Q: What chemical problem does this site on IscA, an iron-binding Fe-S cluster assembly protein from Pseudonocardiaceae, pose for a binder?

A: A helix lies beside beta strands, presenting a largely nonpolar surface with a few charged side chains. A binder has to displace water by matching that shape, while giving partners to any polar groups it buries.

Q: The target sequence is: MTARRAPEGRTVLDIDETAISAIKELTDAAGVAPRGGLRIARTPDQRFDLSIAARPGGDDEVVTSEDGARVFLEPRAAEVLSEKVLDVRTDDDGRFHFGVYPKL

The starting binder, a 119-residue nanobody, is: QVQLQESGGGLVQAGGSLRLSCAASGFPFSRLIFGWYRQAPGKEREFVAAILTDGDTAYADSVKGRFTISRDNAKNTVYLQMNSLKPEDTAVYYCAAWVVTLELYGQYWGQGTQVTVSS

Backbone model:
Amino acid sequence: MTARRAPEGRTVLDIDETAISAIKELTDAAGVAPRGGLRIARTPDQRFDLSIAARPGGDDEVVTSEDGARVFLEPRAAEVLSEKVLDVRTDDDGRFHFGVYPKL
Amino acid sequence: QVQLQESGGGLVQAGGSLRLSCAASGFPFSRLIFGWYRQAPGKEREFVAAILTDGDTAYADSVKGRFTISRDNAKNTVYLQMNSLKPEDTAVYYCAAWVVTLELYGQYWGQGTQVTVSS
């Protein structure tokens, strides 16, 4: 069973426009568009592991943006990220990074 | 910062084979996504092949069945095995790498290596 949103009424990870653009760029560059996406998994030490994947894992929750960017959430990551925003920010050195932040 | 160095290009007859290498440094190799791109004179740079961190691969339609991308984590090297080469494969071939983490998102390119396929 492939899910595109959490069961009725529950908000899943919000994908900011900056992250949408980055995911589309990466999946195009890796030759896995349009079905590929950014995979987010929860590590044993309670951090997040990010990767580009050609397809979701068997139990992954799939979040698709209006523009077709896809995020694949390993079940533990989906649970932790349900009220969060994924974006791309620039640090003080001018380097880009993905970020996960709470909604207010 | 990721540094990439291609090698293995050269002149080869149509139907022949070449193996390109890309040595990577400056970031844990196993966490990098790699790709090969190529650019022929007067054309836009185009995708050839990619290998993801989990080992999954993707190929341009024009090279499927002829080219194989692989990685050797022990040698910090990505390869492009090119078989059944055609004159249309003549181009400068570029190695690319991507970092995708909460600490860094970046794209890095090598200098390129020339492949010339003669009739």

How should I read the comparisons?

A: Every structure and every shift in binding is computed, not measured. Each design is compared with its parent, the best design so far. Numbering is sequential along each chain and follows no antibody scheme.

Q: If the binder carries Val100Trp in CDR3, does binding get stronger?

A: No, it is predicted to weaken greatly. The parent's valine sits against target Leu26, Leu50 and Phe98, between helix and strands. With tryptophan, no reliable bound arrangement emerges, plausibly because the double ring is too large for that space.

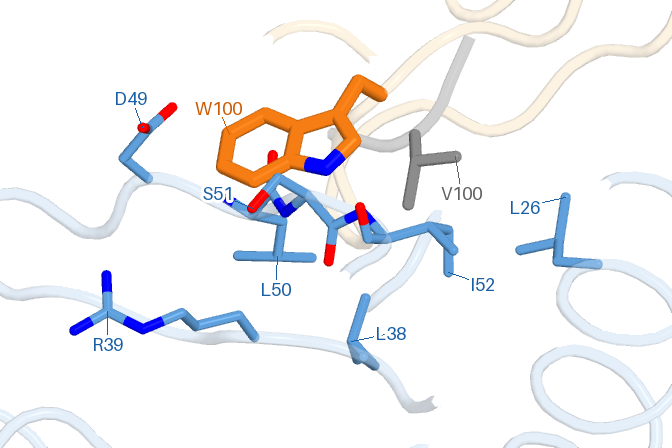
Val100Trp is overlaid on the parent's pose near target Leu26, Leu50 and Ile52, with the old side chain gray, the new one orange and target residues blue. In every panel, a dashed line is a polar contact in that particular model; the discussion ignores those that don't recur across predictions.

Q: After Leu102Ile, also in CDR3, does the binder attach better?

A: No, it is predicted to attach far less well. Leucine contacts target Phe48, Leu50, Phe98 and Gly99 and makes a backbone hydrogen bond to target His97. The isoleucine design cannot be placed with confidence. Branching closer to the backbone may spoil the fit, although the volume is the same.

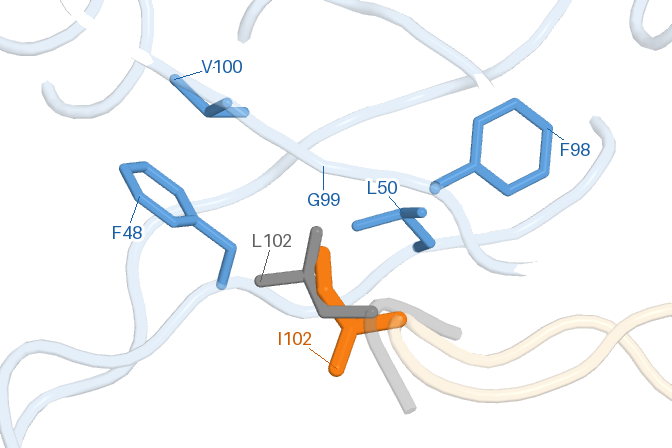
Leu102Ile is shown with target Phe48, Leu50 and Phe98.

Q: Is Ala50Gly in CDR2 expected to enhance or reduce affinity?

A: It is expected to reduce it. The alanine methyl rests on target Ala30 in the helix, which glycine only grazes. Losing that small nonpolar contact, and perhaps loosening the backbone, could account for the drop.

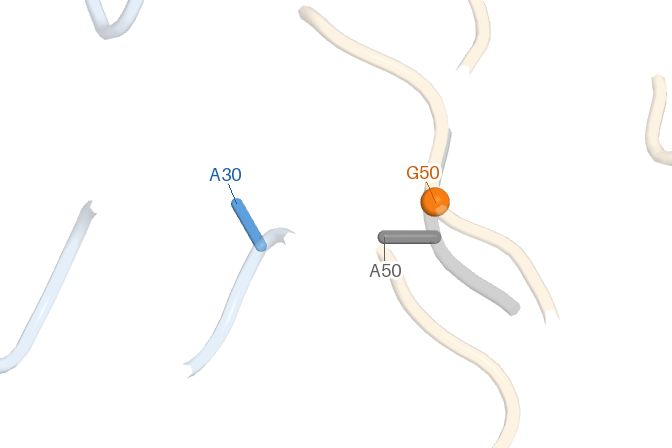
Ala50Gly is shown beside target Ala30.

Q: Would Tyr105Trp in CDR3 strengthen binding?

A: No, modelled binding weakens sharply. Tyrosine lies among target Ala22, Leu26, Val88, Phe96, His97 and Phe98, hydrogen bonds to target Glu25, and pairs its backbone with that of Phe96. The tryptophan design has no dependable placement, suggesting that the pocket cannot take the larger ring.

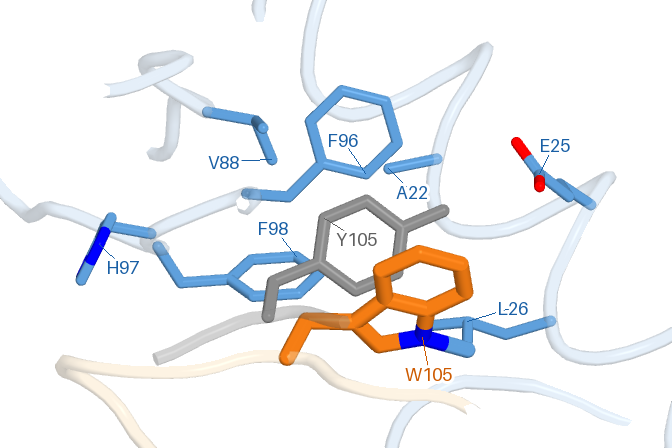
Tyr105Trp is shown among target Glu25, Leu26, Phe96 and Phe98.

Q: Does the binder attach better with Leu102Met?

A: Yes, it is predicted to attach far better, and this design becomes the parent. Methionine keeps leucine's contacts with target Phe48, Leu50, Phe98 and Gly99, and the backbone hydrogen bond to His97, so the partners alone do not explain the gain. An unbranched, flexible chain may settle among them more comfortably than leucine or isoleucine.

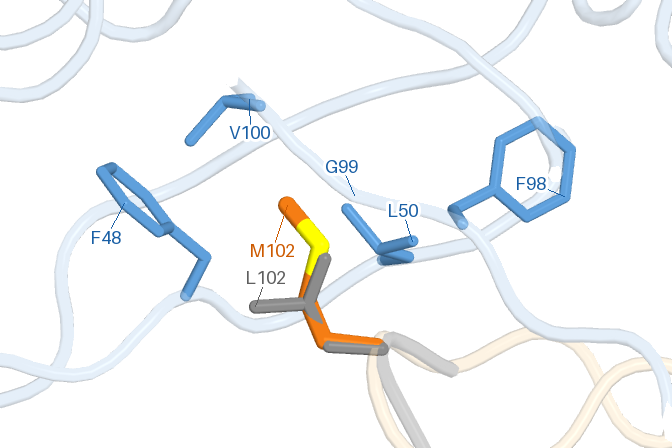
Leu102Met is shown with target Phe48, Leu50 and Phe98.

Q: Should Tyr105His raise or lower affinity?

A: It is expected to lower it greatly. In this parent, tyrosine keeps its pocket and backbone pairing with target Phe96, though not the bond to Glu25. Histidine yields no trustworthy complex. Its smaller, more polar ring is probably a poor partner for target Leu26, Val88 and Phe98.

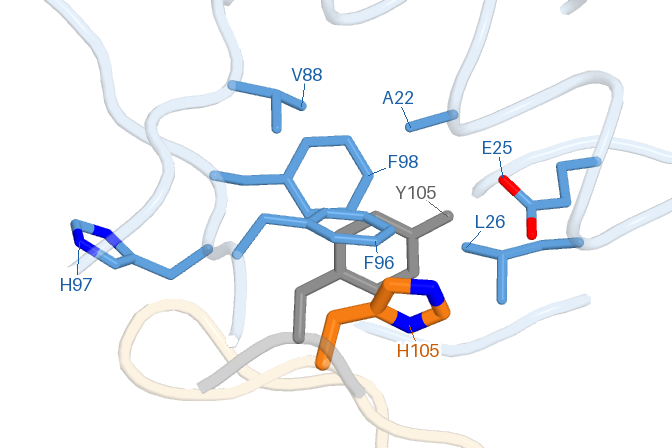
Tyr105His is shown among target Leu26, Val88, Phe96 and Phe98.

Q: If the binder carries Tyr105Leu, does binding get stronger?

A: Yes, predicted binding strengthens, and Leu105 joins Met102 in the parent. Leucine gives up target Ala22 and His97 but retains Leu26, Val88, Phe96 and Phe98, along with the backbone pairing. The pocket appears to value a well-fitting nonpolar shape more than an aromatic ring.

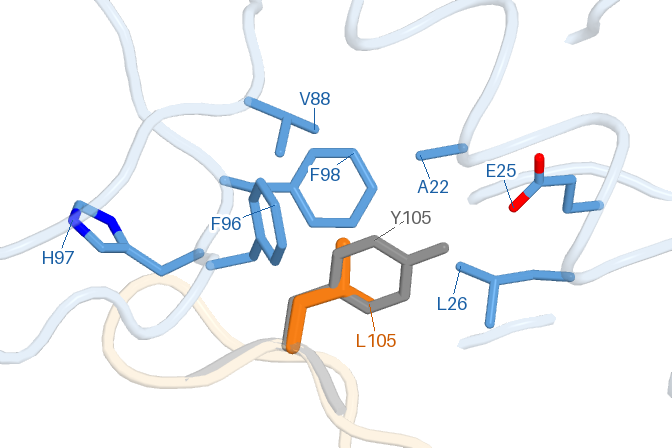
Tyr105Leu is shown among target Leu26, Val88, Phe96 and Phe98.

Q: Does this parent attach better after Ala50Gly?

A: No, it is predicted to attach far less well. Alanine again leans on target Ala30, while glycine now makes no consistent contact with the target. The methyl group seems to matter in both backgrounds.

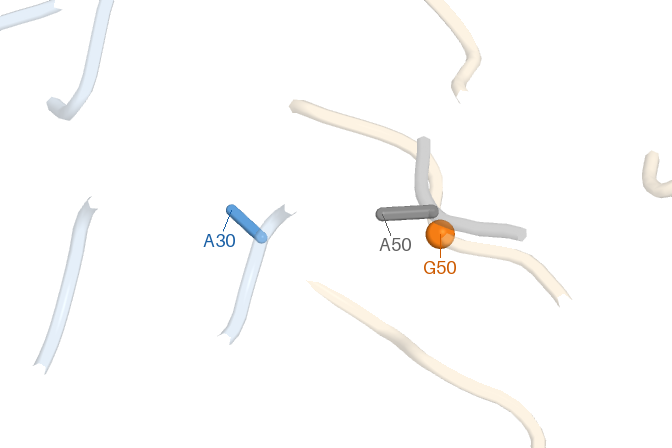
Ala50Gly is shown next to target Ala30.

Q: Is Trp98Leu in CDR3 expected to enhance or reduce affinity?

A: It is expected to do neither, so the parent keeps tryptophan. Both side chains touch target Leu26 and Ala29, although binder Leu52 loses its contact with target Ile52 in the variant. A smaller nonpolar group seems able to cover this face of the helix.

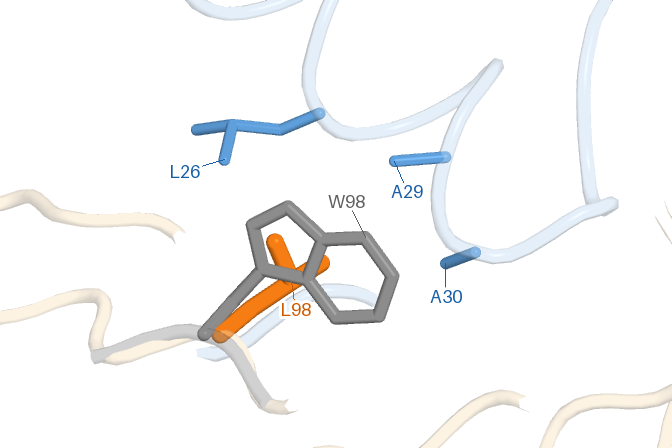
Trp98Leu is shown against target Leu26, Ala29 and Ala30.

Q: Would Leu52Ser in CDR2 make binding stronger?

A: No, computed binding becomes much weaker. The binder's leucine covers target Ile52 and Ala53, and with serine no convincing complex forms. A short, polar side chain probably cannot replace that nonpolar cover over the strand.

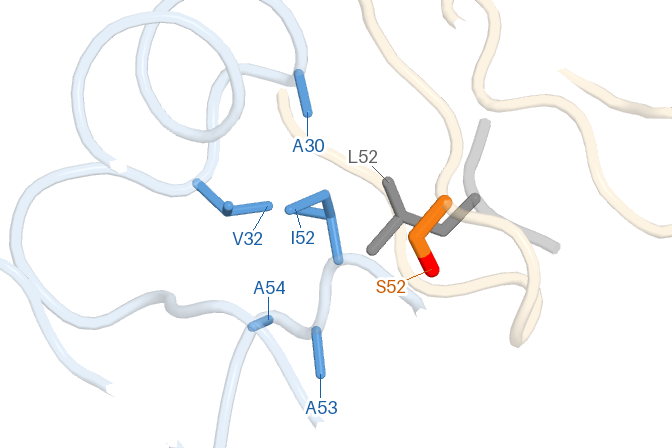
Leu52Ser is shown with target Ile52, Ala53 and Ala54.

Q: After Thr101Val in CDR3, does the binder attach better?

A: No, it is predicted to attach far less well. The threonine's backbone hydrogen bonds to the backbone of target Phe98, while the valine design has no reliable placement. Valine has the same backbone groups, so that contact does not explain the loss. The threonine hydroxyl may help shape the loop.

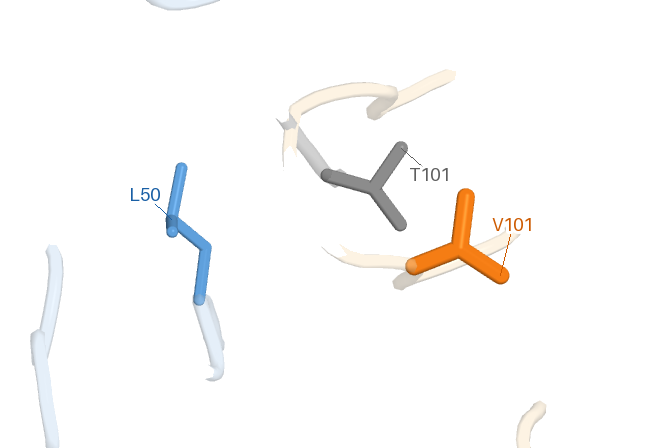
Thr101Val is shown near target Leu50.

Q: Should Ile33Thr in CDR1 raise or lower affinity?

A: It is expected to raise it, and Thr33 is carried forward with Met102 and Leu105. Threonine touches target Ile52, as isoleucine does. Elsewhere, binder Leu52 gains contact with target Ala54, and binder Val100 with target Ile52. The smaller side chain may let the neighboring loops settle closer.

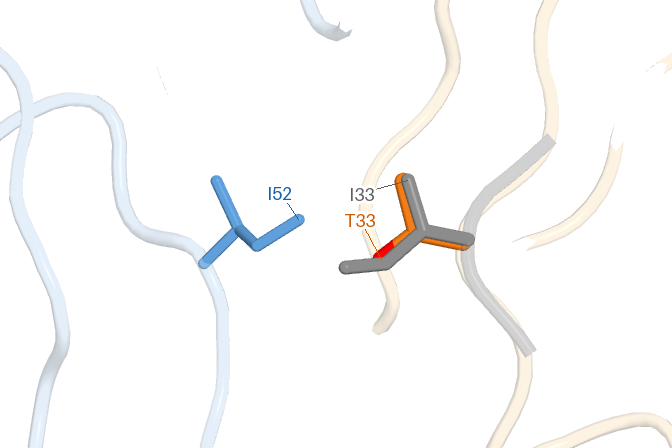
Ile33Thr is shown beside target Ile52.

Q: If this parent carries Leu52Ser, does binding get stronger?

A: No, it is again predicted to weaken greatly. The binder's leucine now spans target Ile52, Ala53 and Ala54, and serine leaves the bound arrangement uncertain. Both comparisons suggest a need for nonpolar bulk here.

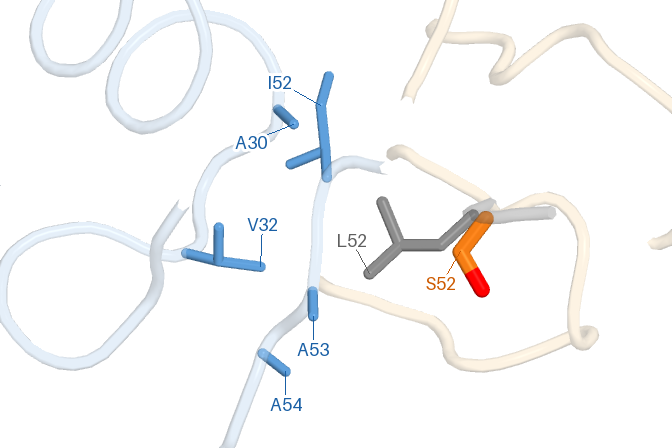
Leu52Ser is overlaid on the parent's pose near target Ile52, Ala53 and Ala54.

Q: Does the binder attach better with Gln107Lys in CDR3?

A: No, it is predicted to attach about as before, and glutamine stays. Glutamine has no lasting contact with the target, and lysine only brushes target Ala29. The added charge apparently finds little to engage.

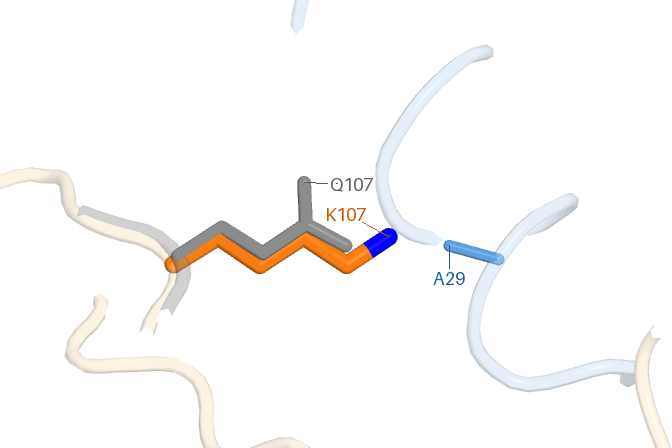
Gln107Lys is shown near target Ala29.

Q: Is Asp56Phe in CDR2 expected to enhance or reduce affinity?

A: Neither is expected, so aspartate remains. It forms a salt bridge with target Arg55, whereas phenylalanine lies against target Val32 and Ala54. The new nonpolar contact may roughly repay the lost charge pairing.

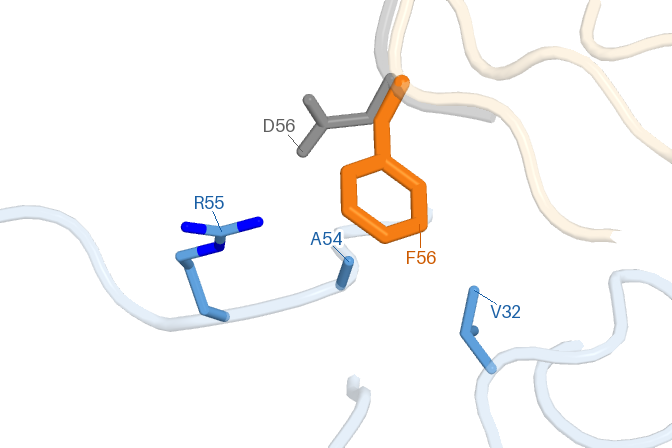
Asp56Phe is shown with target Val32, Ala54 and Arg55.

Q: Would Leu105Met strengthen binding?

A: No, modelled binding weakens. Methionine keeps target Val88, Phe96 and Phe98 and the backbone pairing, but trades Leu26 for Ala22. Binder Thr101 loses its backbone bond to target Phe98, and binder Leu104 leaves target Arg95, although binder Asp56 gains target Ala54. The longer chain may nudge CDR3 away from the strand.

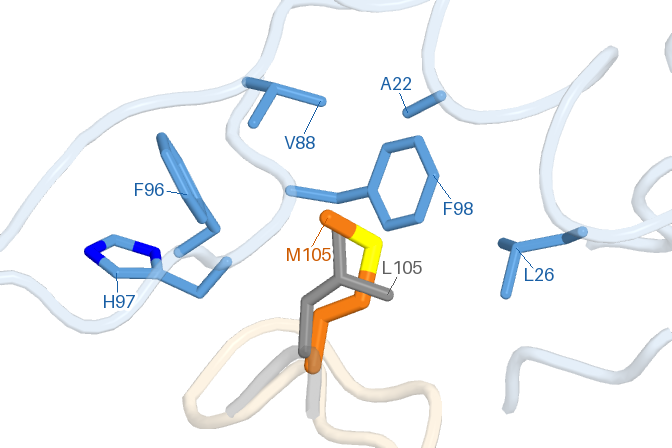
Leu105Met is shown among target Ala22, Leu26, Val88 and Phe96.

Q: After Leu105Val, does the binder attach better?

A: No, it is predicted to attach less well. Valine keeps target Leu26, Phe98 and the backbone pairing, but no longer packs against Val88 or Phe96. Binder Trp98 loses target Leu26, while binder Val100 loses its packing, and Thr101 its backbone bond, with target Phe98. Valine seems too short to fill the pocket and seat the loop.

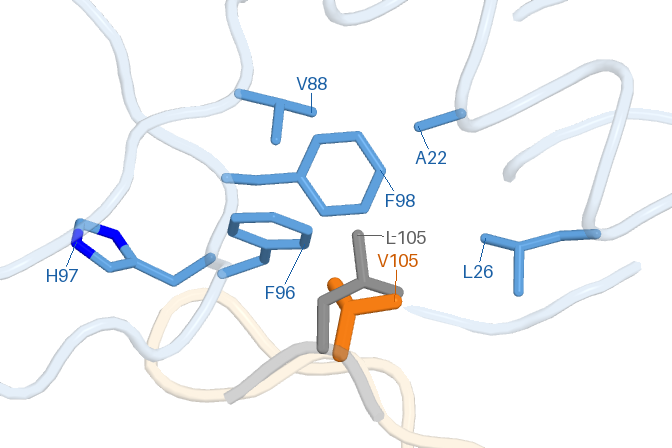
Leu105Val is shown among target Leu26, Val88, Phe96 and Phe98.

Q: Which design ranks highest overall?

A: The one combining Ile33Thr, Leu102Met and Tyr105Leu. It is predicted to bind far better than the start, with a confidently modelled interface, though whether it really binds is unknown.

Its sequence is: QVQLQESGGGLVQAGGSLRLSCAASGFPFSRLTFGWYRQAPGKEREFVAAILTDGDTAYADSVKGRFTISRDNAKNTVYLQMNSLKPEDTAVYYCAAWVVTMELLGQYWGQGTQVTVSS

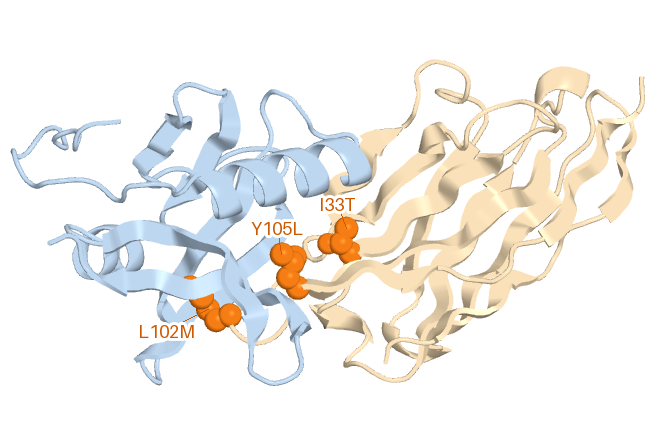
The whole final complex shows the target in pale blue and the binder in pale orange, with side chains that differ from the start as orange spheres.

Q: What does this target want from a binder?

A: The predictions favor a CDR3 that hydrogen bonds through its backbone along target Phe96 to Phe98 while fitting nonpolar side chains against the helix and strands. On the binder, that means compact valine at 100, threonine at 101, flexible methionine at 102 and leucine at 105. Shape appears to matter as much as hydrophobicity, since methionine outranks leucine at 102 and the order reverses at 105.

Around that core, they favor threonine at binder position 33, alanine at 50 and leucine at 52. Framework residues Tyr37 and Phe47 and CDR2 residue Ala58 also meet the end of the target helix, but are not varied here. Binder positions 56, 98 and 107 each tolerate the one mutation tried, without gain.

The predictions argue against tryptophan at binder position 100 or 105, isoleucine at 102, and histidine, methionine or valine at 105. They also disfavor removing the methyl at 50, the nonpolar bulk at 52 or the hydroxyl at 101.